Student: The target is ferrous iron transport protein A from Pseudomonadota: MLLTNLPLLHSGVIDHVQARSAQDMVARRLSELGFVPGEPVRVVALGPVGHDPMAVEIGFTRFALRRAEAERIVLRQAGATPAPSTPPLEVAA

The starting minibinder is: MPLSEEEEEKLFEVEFEIQKAAWNVLKKEGIKAAIRAAYKIAPSLAKKYGVDPKLAKEYLKYWLGIFLFYLLIGLNEEEKKEALEVLEELQ

Here is the predicted structure of the unmutated complex.
């Protein structure tokens, strides 16, 4: 699943950044920005024409990505093993 | 809008620095200040990274405002209104 397919206000987990070539500088920069395997990402805005650009939230920072840049980001399937939003309830009361 | 790989890389570098600067200002000073700061630094960043002058002019005129609006959107309705006001002022 590509980041470009993640619906507005939905979250996903990054599987990897798919370089278009061995010398893909955009893919390398995305990894340096924190688009790395296991990192949660959330779509916070979509542009009116072709969902371009799209704004995502990652590591408490927002980035706006062109569609071509976002197409490099491969997500794990929804519901595969999402990080829980809260820890398991402790039985202490 | 089709870009060559070289043009794409240069604009990504410009946008990377703009995003960092705008986000830092947003946290401290709010949406209007963030947008103004981005517009202030964008021309020098385009020159720094060697963006083609025609493409840089088009970027500053059209795409930067859209980019900033969607980068910073997720704001409440008041902040969205403020963002549109300052973007219109800067055009």
């Amino acid at each position: 699943m590509l980041l470009t397919n993640l619906p507005l206000l939905h979250s996903g987990v990054i599987d990897h950044v798919q370089a278009r070539s061995a010398q893909d500088m955009v893919a390398r920069r995305l990894s340096e920005l924190g688009f790395v395997p296991g990192e949660p990402v959330r779509v916070v805005a979509l542009g009116p024409v072709g969902h371009d650009p799209m704004a995502v939230e990652i590591g408490f920072t927002r980035f706006a990505l062109r569609r071509a840049e976002a197409e490099r980001i491969v997500l794990r399937q929804a519901g595969a093993t999402p990080a829980p939003s809260t820890p398991p309830l402790e039985v202490a009361a | 809008m089709p870009l060559s790989e070289e043009e794409e890389e240069k604009l990504f570098e410009v946008e990377f620095e703009i995003q960092k600067a705008a986000w830092n200002v947003l946290k401290k000073e709010g949406i209007k200040a963030a947008i103004r700061a981005a517009y202030k630094i964008a021309p020098s960043l385009a020159k720094k990274y060697g963006v083609d002058p025609k493409l840089a002019k088009e970027y500053l005129k059209y795409w930067l405002g859209i980019f900033l609006f969607y980068l910073l959107i997720g704001l409440n309705e008041e902040e969205k209104k403020e963002a549109l006001e300052v973007l219109e002022e800067l055009q």

Tutor: All structures and outcomes here come from computational prediction, not from an assay.

Student: The first step makes Y59->F and F67->Q in the binder. Y59 grazes target R66, and F67 rests against target A64. What happens?

Tutor: The pair is predicted to be tolerated, and the parent stays. The variant's placement is uncertain, so contacts cannot explain why.

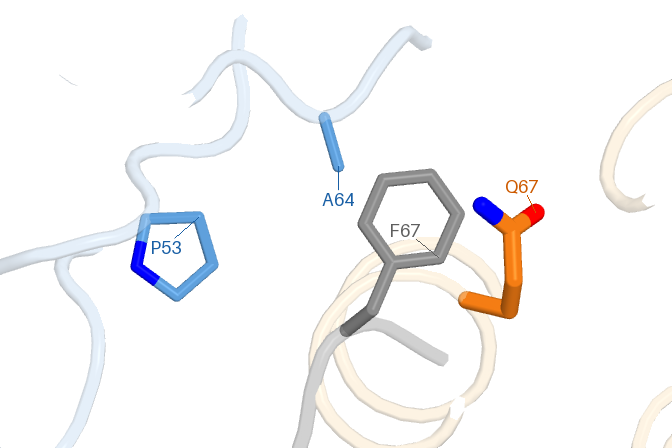
F67->Q near target P53 and A64, with the old side chain gray, the new one orange and target residues blue. In every panel, a dashed line is a polar contact in that particular model; only those that persist from model to model count as bonds in the text.

Student: What about F12->W and E15->M? F12 lies against target V26, R29, L30, L33 and E69, while E15 forms a salt bridge with target R66, near E69.

Tutor: These are predicted to impair binding and are dropped. No reliable pose emerges, but tryptophan may be too bulky, and methionine cannot keep the salt bridge.

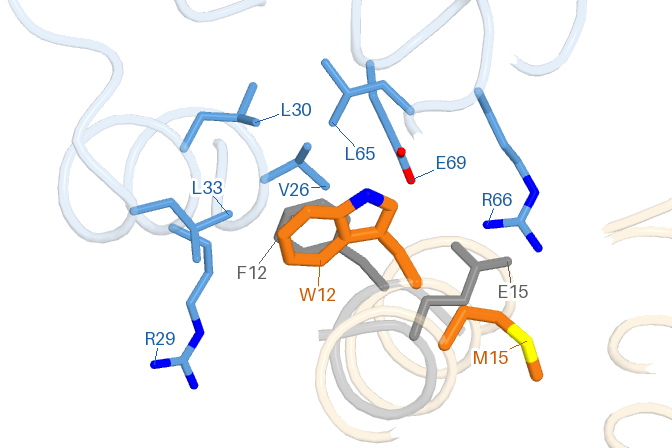
F12->W and E15->M overlaid on the parent's pose, near target V26, R29, R66 and E69.

Student: And K54->E with L71->M? K54 has no stable contact; L71 meets target R62 and F63.

Tutor: Predicted binding is essentially unchanged, so the parent remains. The pose is unresolved, though methionine plausibly preserves leucine's greasy character.

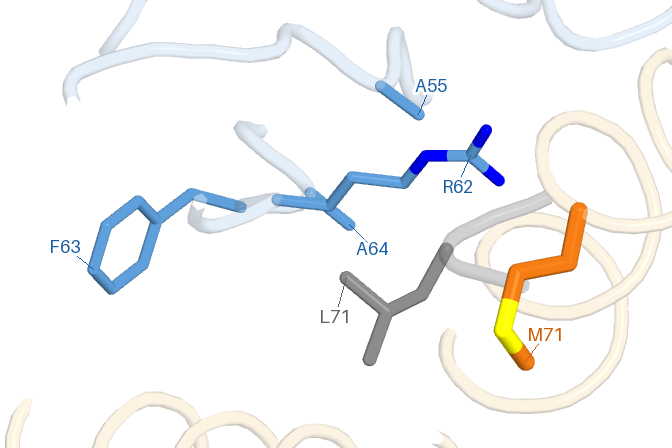
L71->M overlaid on the parent's pose, near target R62 and F63.

Student: Next come Y70->F and K81->R. Y70 covers target A45 through P48; K81 has no lasting partner.

Tutor: This step is predicted to be advantageous and becomes the parent. F70 contacts target A45, L46, P53, M54, A55 and A64, while R81 stays unengaged. Shedding the hydroxyl probably suits this nonpolar patch.

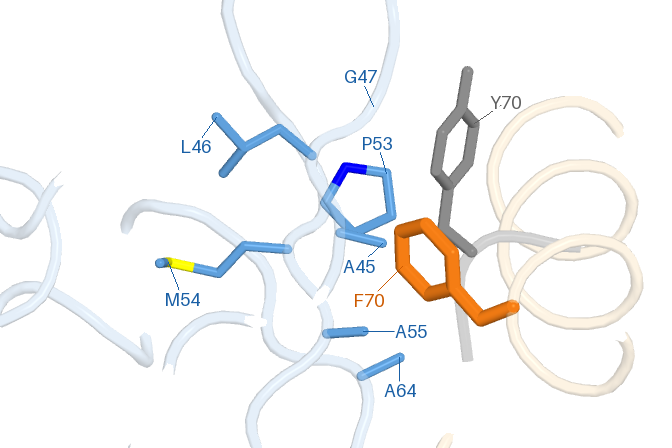
Y70->F among target A45, L46, P53, M54, A55 and A64.

Student: How about F12->L and E13->L? F12 now touches target V26, R29 and E69; E13 touches target M25 and pairs with R29.

Tutor: Together they are predicted to be damaging, and neither is kept. Leucine cannot form that salt bridge, but without a dependable pose the cause stays open.

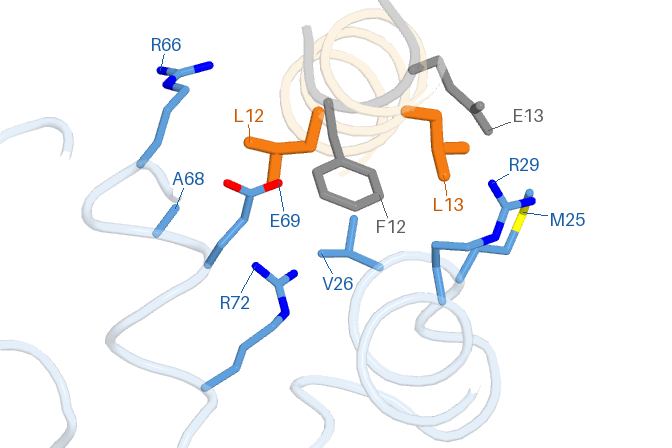
F12->L and E13->L near target M25, V26, R29 and E69.

Student: Suppose E13->A accompanies F70->Y, changing the partner of target M25 and R29 and the ring on the nonpolar patch?

Tutor: Binding is predicted to be severely impaired, so both are discarded. The pose is doubtful. Alanine offers little reach and the hydroxyl returns; either could matter.

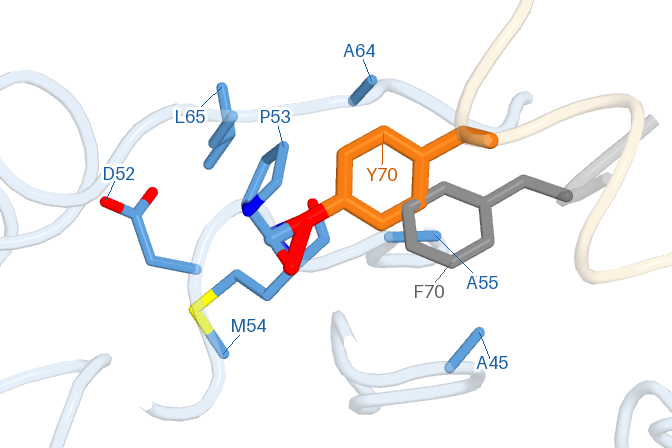
F70->Y near target A45, P53, M54, A55 and A64.

Student: Then F12->M and L75->K? F12 still meets target V26, R29 and E69, and L75 holds no steady contact.

Tutor: The pair is predicted to improve binding and carries forward. M12 touches target V26, R66 and E69, K75 remains free, and binder E8 pairs with target R66. An unbranched, flexible chain may fit here better than rings or leucine.

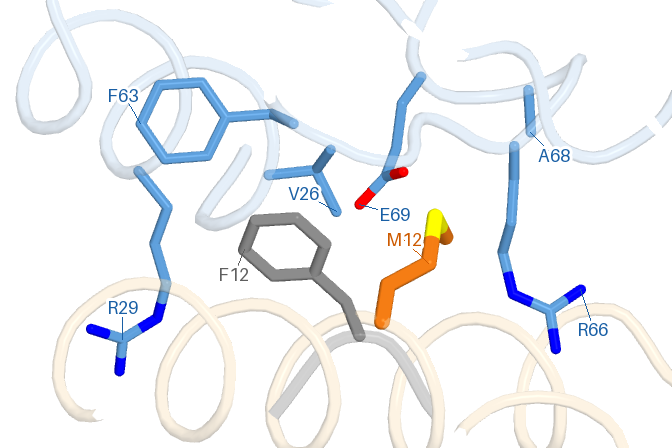
F12->M near target V26, R29, R66 and E69.

Student: What of F16->L and W23->S? F16 leans on target R29 and L33; W23 contacts target T61 and R62, hydrogen bonding to the latter's backbone.

Tutor: They are predicted to be advantageous, giving a new parent. L16 reaches target R29, L30, L33 and E69, while S23 only brushes T61 and R62. Leucine may nestle better against the target helix, and the tryptophan appears dispensable.

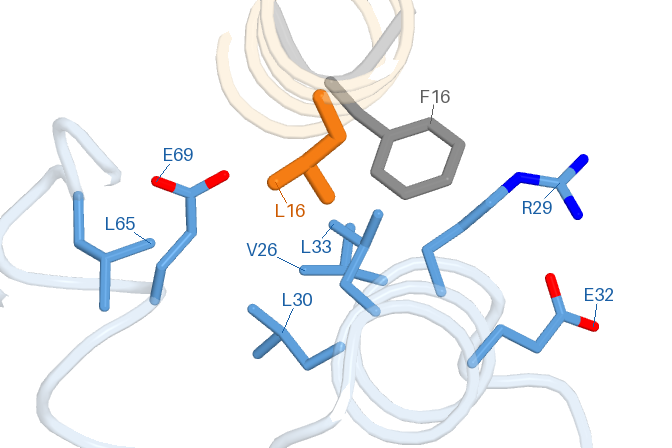
F16->L near target R29, L30, L33 and E69.

Student: Now K57->V and L71->Q. K57 has no regular partner, and L71 just skims target R62.

Tutor: This step is predicted to be very damaging and is rejected. Contacts at both positions look unchanged and don't explain it. Valine's poor helix propensity or glutamine's polarity might unsettle the binder itself.

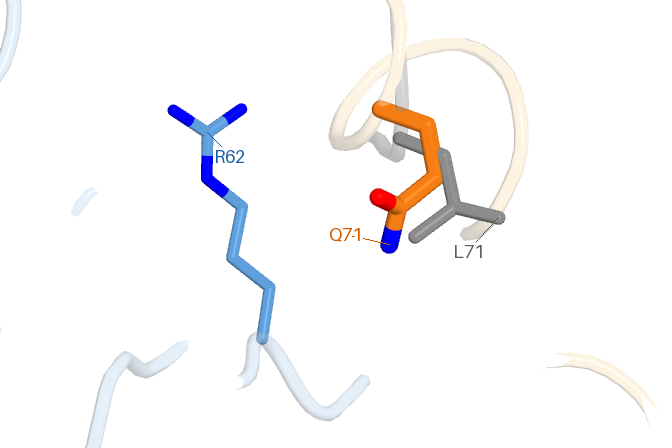
L71->Q beside target R62.

Student: And E17->D with I73->K? E17 makes no stable contact; I73's backbone hydrogen bonds to target R62.

Tutor: They are predicted to impair binding sharply, so the parent stands. D17 gains a salt bridge with target R29, but K73 loses the hydrogen bond, only grazing target V44, A45 and R62. A positive charge beside that arginine may be unwelcome.

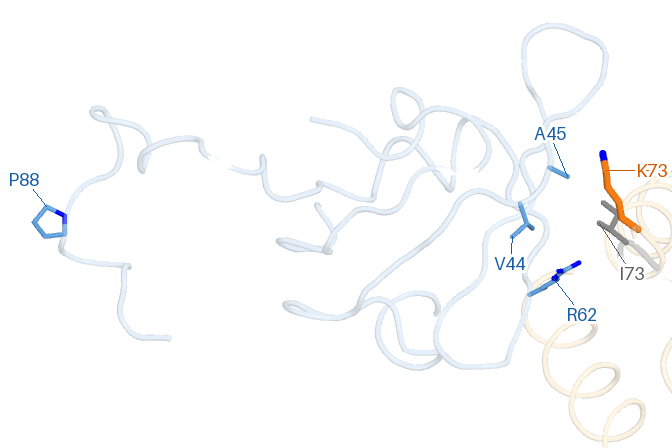
I73->K near target V44, A45 and R62.

Student: What about Q19->M and S23->N? Q19 touches target F63 and A64 and hydrogen bonds to A64's backbone; S23 lightly meets target T61 and R62.

Tutor: These are predicted to be highly damaging and are left behind. N23 adds no contact. M19 keeps both neighbours but cannot make the hydrogen bond, suggesting that the exposed target backbone needs a polar partner.

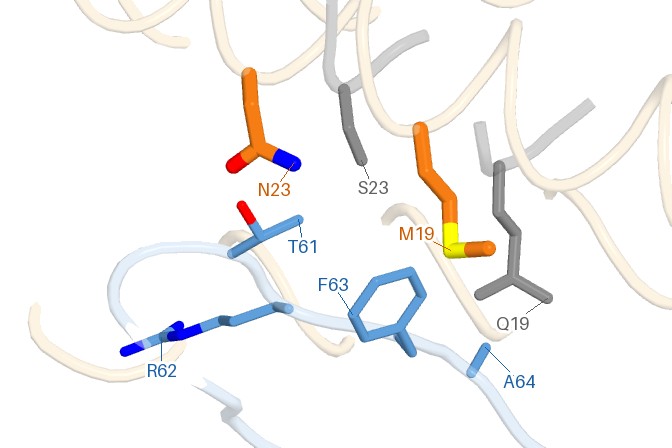
Q19->M and S23->N beside target T61, R62, F63 and A64.

Student: How do E13->G and Y62->F fare? E13 pairs with target R29; Y62 skims target P48, V49 and D52.

Tutor: They are predicted to impair binding and are not retained. G13 hardly reaches target V26 and R29, and F62 disengages. Binder E17 takes over the salt bridge, but glycine likely loosens the helix.

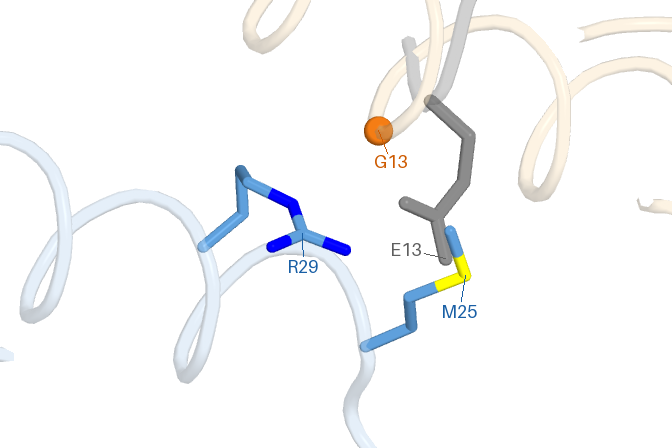
E13->G near target M25 and R29.

Student: Consider W63->D and I73->F. W63 sits against target P53 and A64, and I73 has its backbone bond to target R62.

Tutor: The step is predicted to be strongly damaging, leaving the parent in place. D63 pairs with target R66, but binder E15 loses that partner, and F73 loses the backbone bond. Exchanging one salt bridge for another probably cannot repay the lost packing.

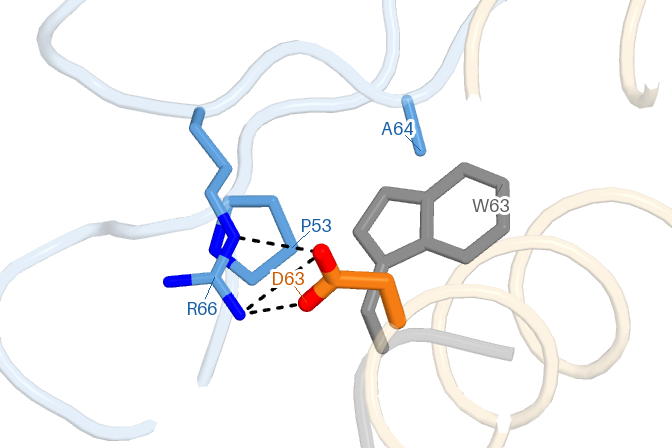
W63->D near target P53, A64 and R66.

Student: And Q19->I with G74->I? Q19 contacts target F63 and bonds to A64's backbone; G74 has no steady partner.

Tutor: Binding is predicted to be greatly impaired, and both are dropped. No trustworthy pose results. Again the amide at 19 is gone, though replacing a loop glycine could also strain the binder.

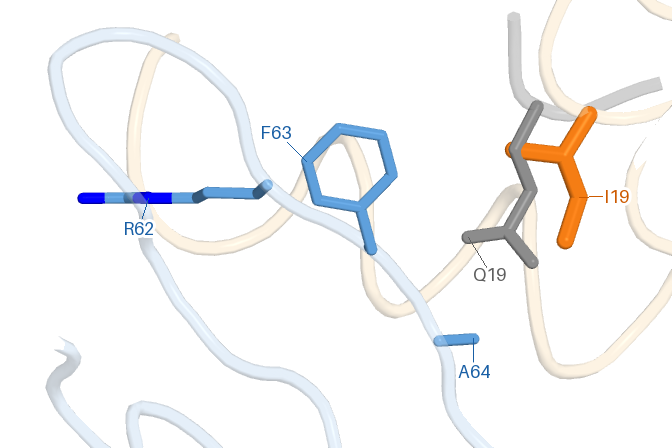
Q19->I near target R62, F63 and A64.

Student: What if E17->D joins F70->M? E17 is unengaged; F70 covers target A45, P53, M54, A55 and A64, with a backbone bond to R62.

Tutor: This combination is predicted to improve binding and becomes the parent. The pose shifts: M70 contacts target R62, F63 and A64, D17 pairs with target R29, and binder E13 and E15 lose their salt bridges. Flexible methionine may permit a better seating. Since D17 is compatible with a gain, the earlier loss points more toward I73->K.

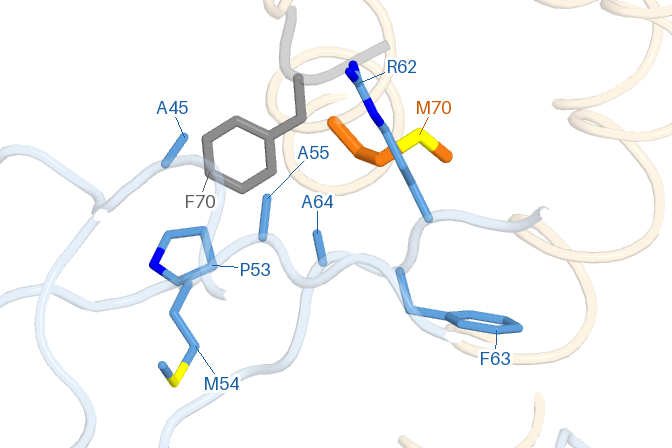
F70->M near target A45, P53, R62, F63 and A64.

Student: And P2->S with E13->L? P2 has no lasting contact, and E13 now touches only target M25.

Tutor: The pair is predicted to be advantageous and is kept. S2 stays free, L13 lies against target M25 and R29, and binder F69 gains target A64. Leucine accompanied a loss earlier, alongside F12->L; with D17 now pairing with R29, position 13 may be free to turn nonpolar.

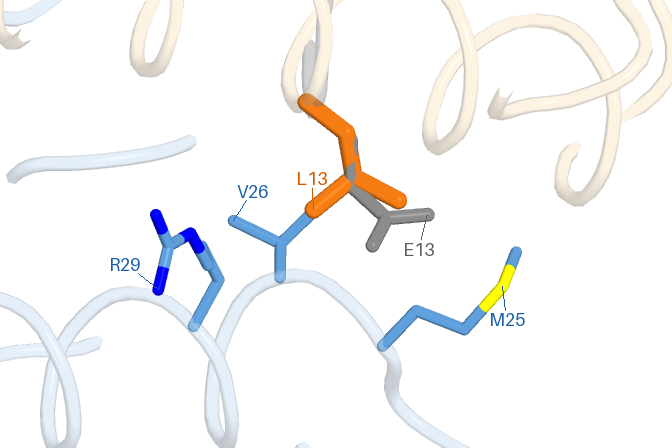
E13->L near target M25, V26 and R29.

Student: Which design is best overall?

Tutor: This last parent, with a confidently modelled interface and predicted binding far better than the start: MSLSEEEEEKLMLVELDIQKAASNVLKKEGIKAAIRAAYKIAPSLAKKYGVDPKLAKEYLKYWLGIFLFMLLIGKNEEEKREALEVLEELQ

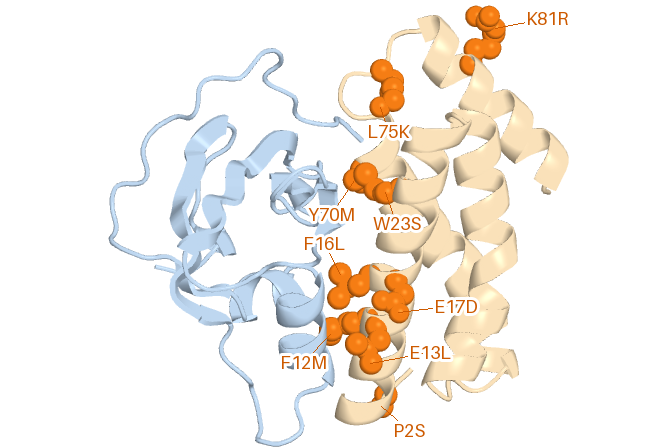
The final complex, target pale blue and binder pale orange, with side chains that differ from the start as orange spheres.

Student: So what does this target want?

Tutor: Replacements came in pairs, so individual credit is inferred. Against the target's helical face around M25, V26, L30 and L33, the predictions favor medium nonpolar side chains: binder M12, L13 and L16. Binder D17 and E9 supply acids for target R29 and R72.

Along the target's strands, they favor binder Q19 bonding to A64's backbone, M70 against R62 and F63, F69 over the patch around A45 and P53, and I73 beside A45.

They argue against tryptophan at binder position 12, alanine or glycine at 13, nonpolar residues at 19, aspartate at 63, tyrosine at 70, glutamine at 71, and lysine or phenylalanine at 73.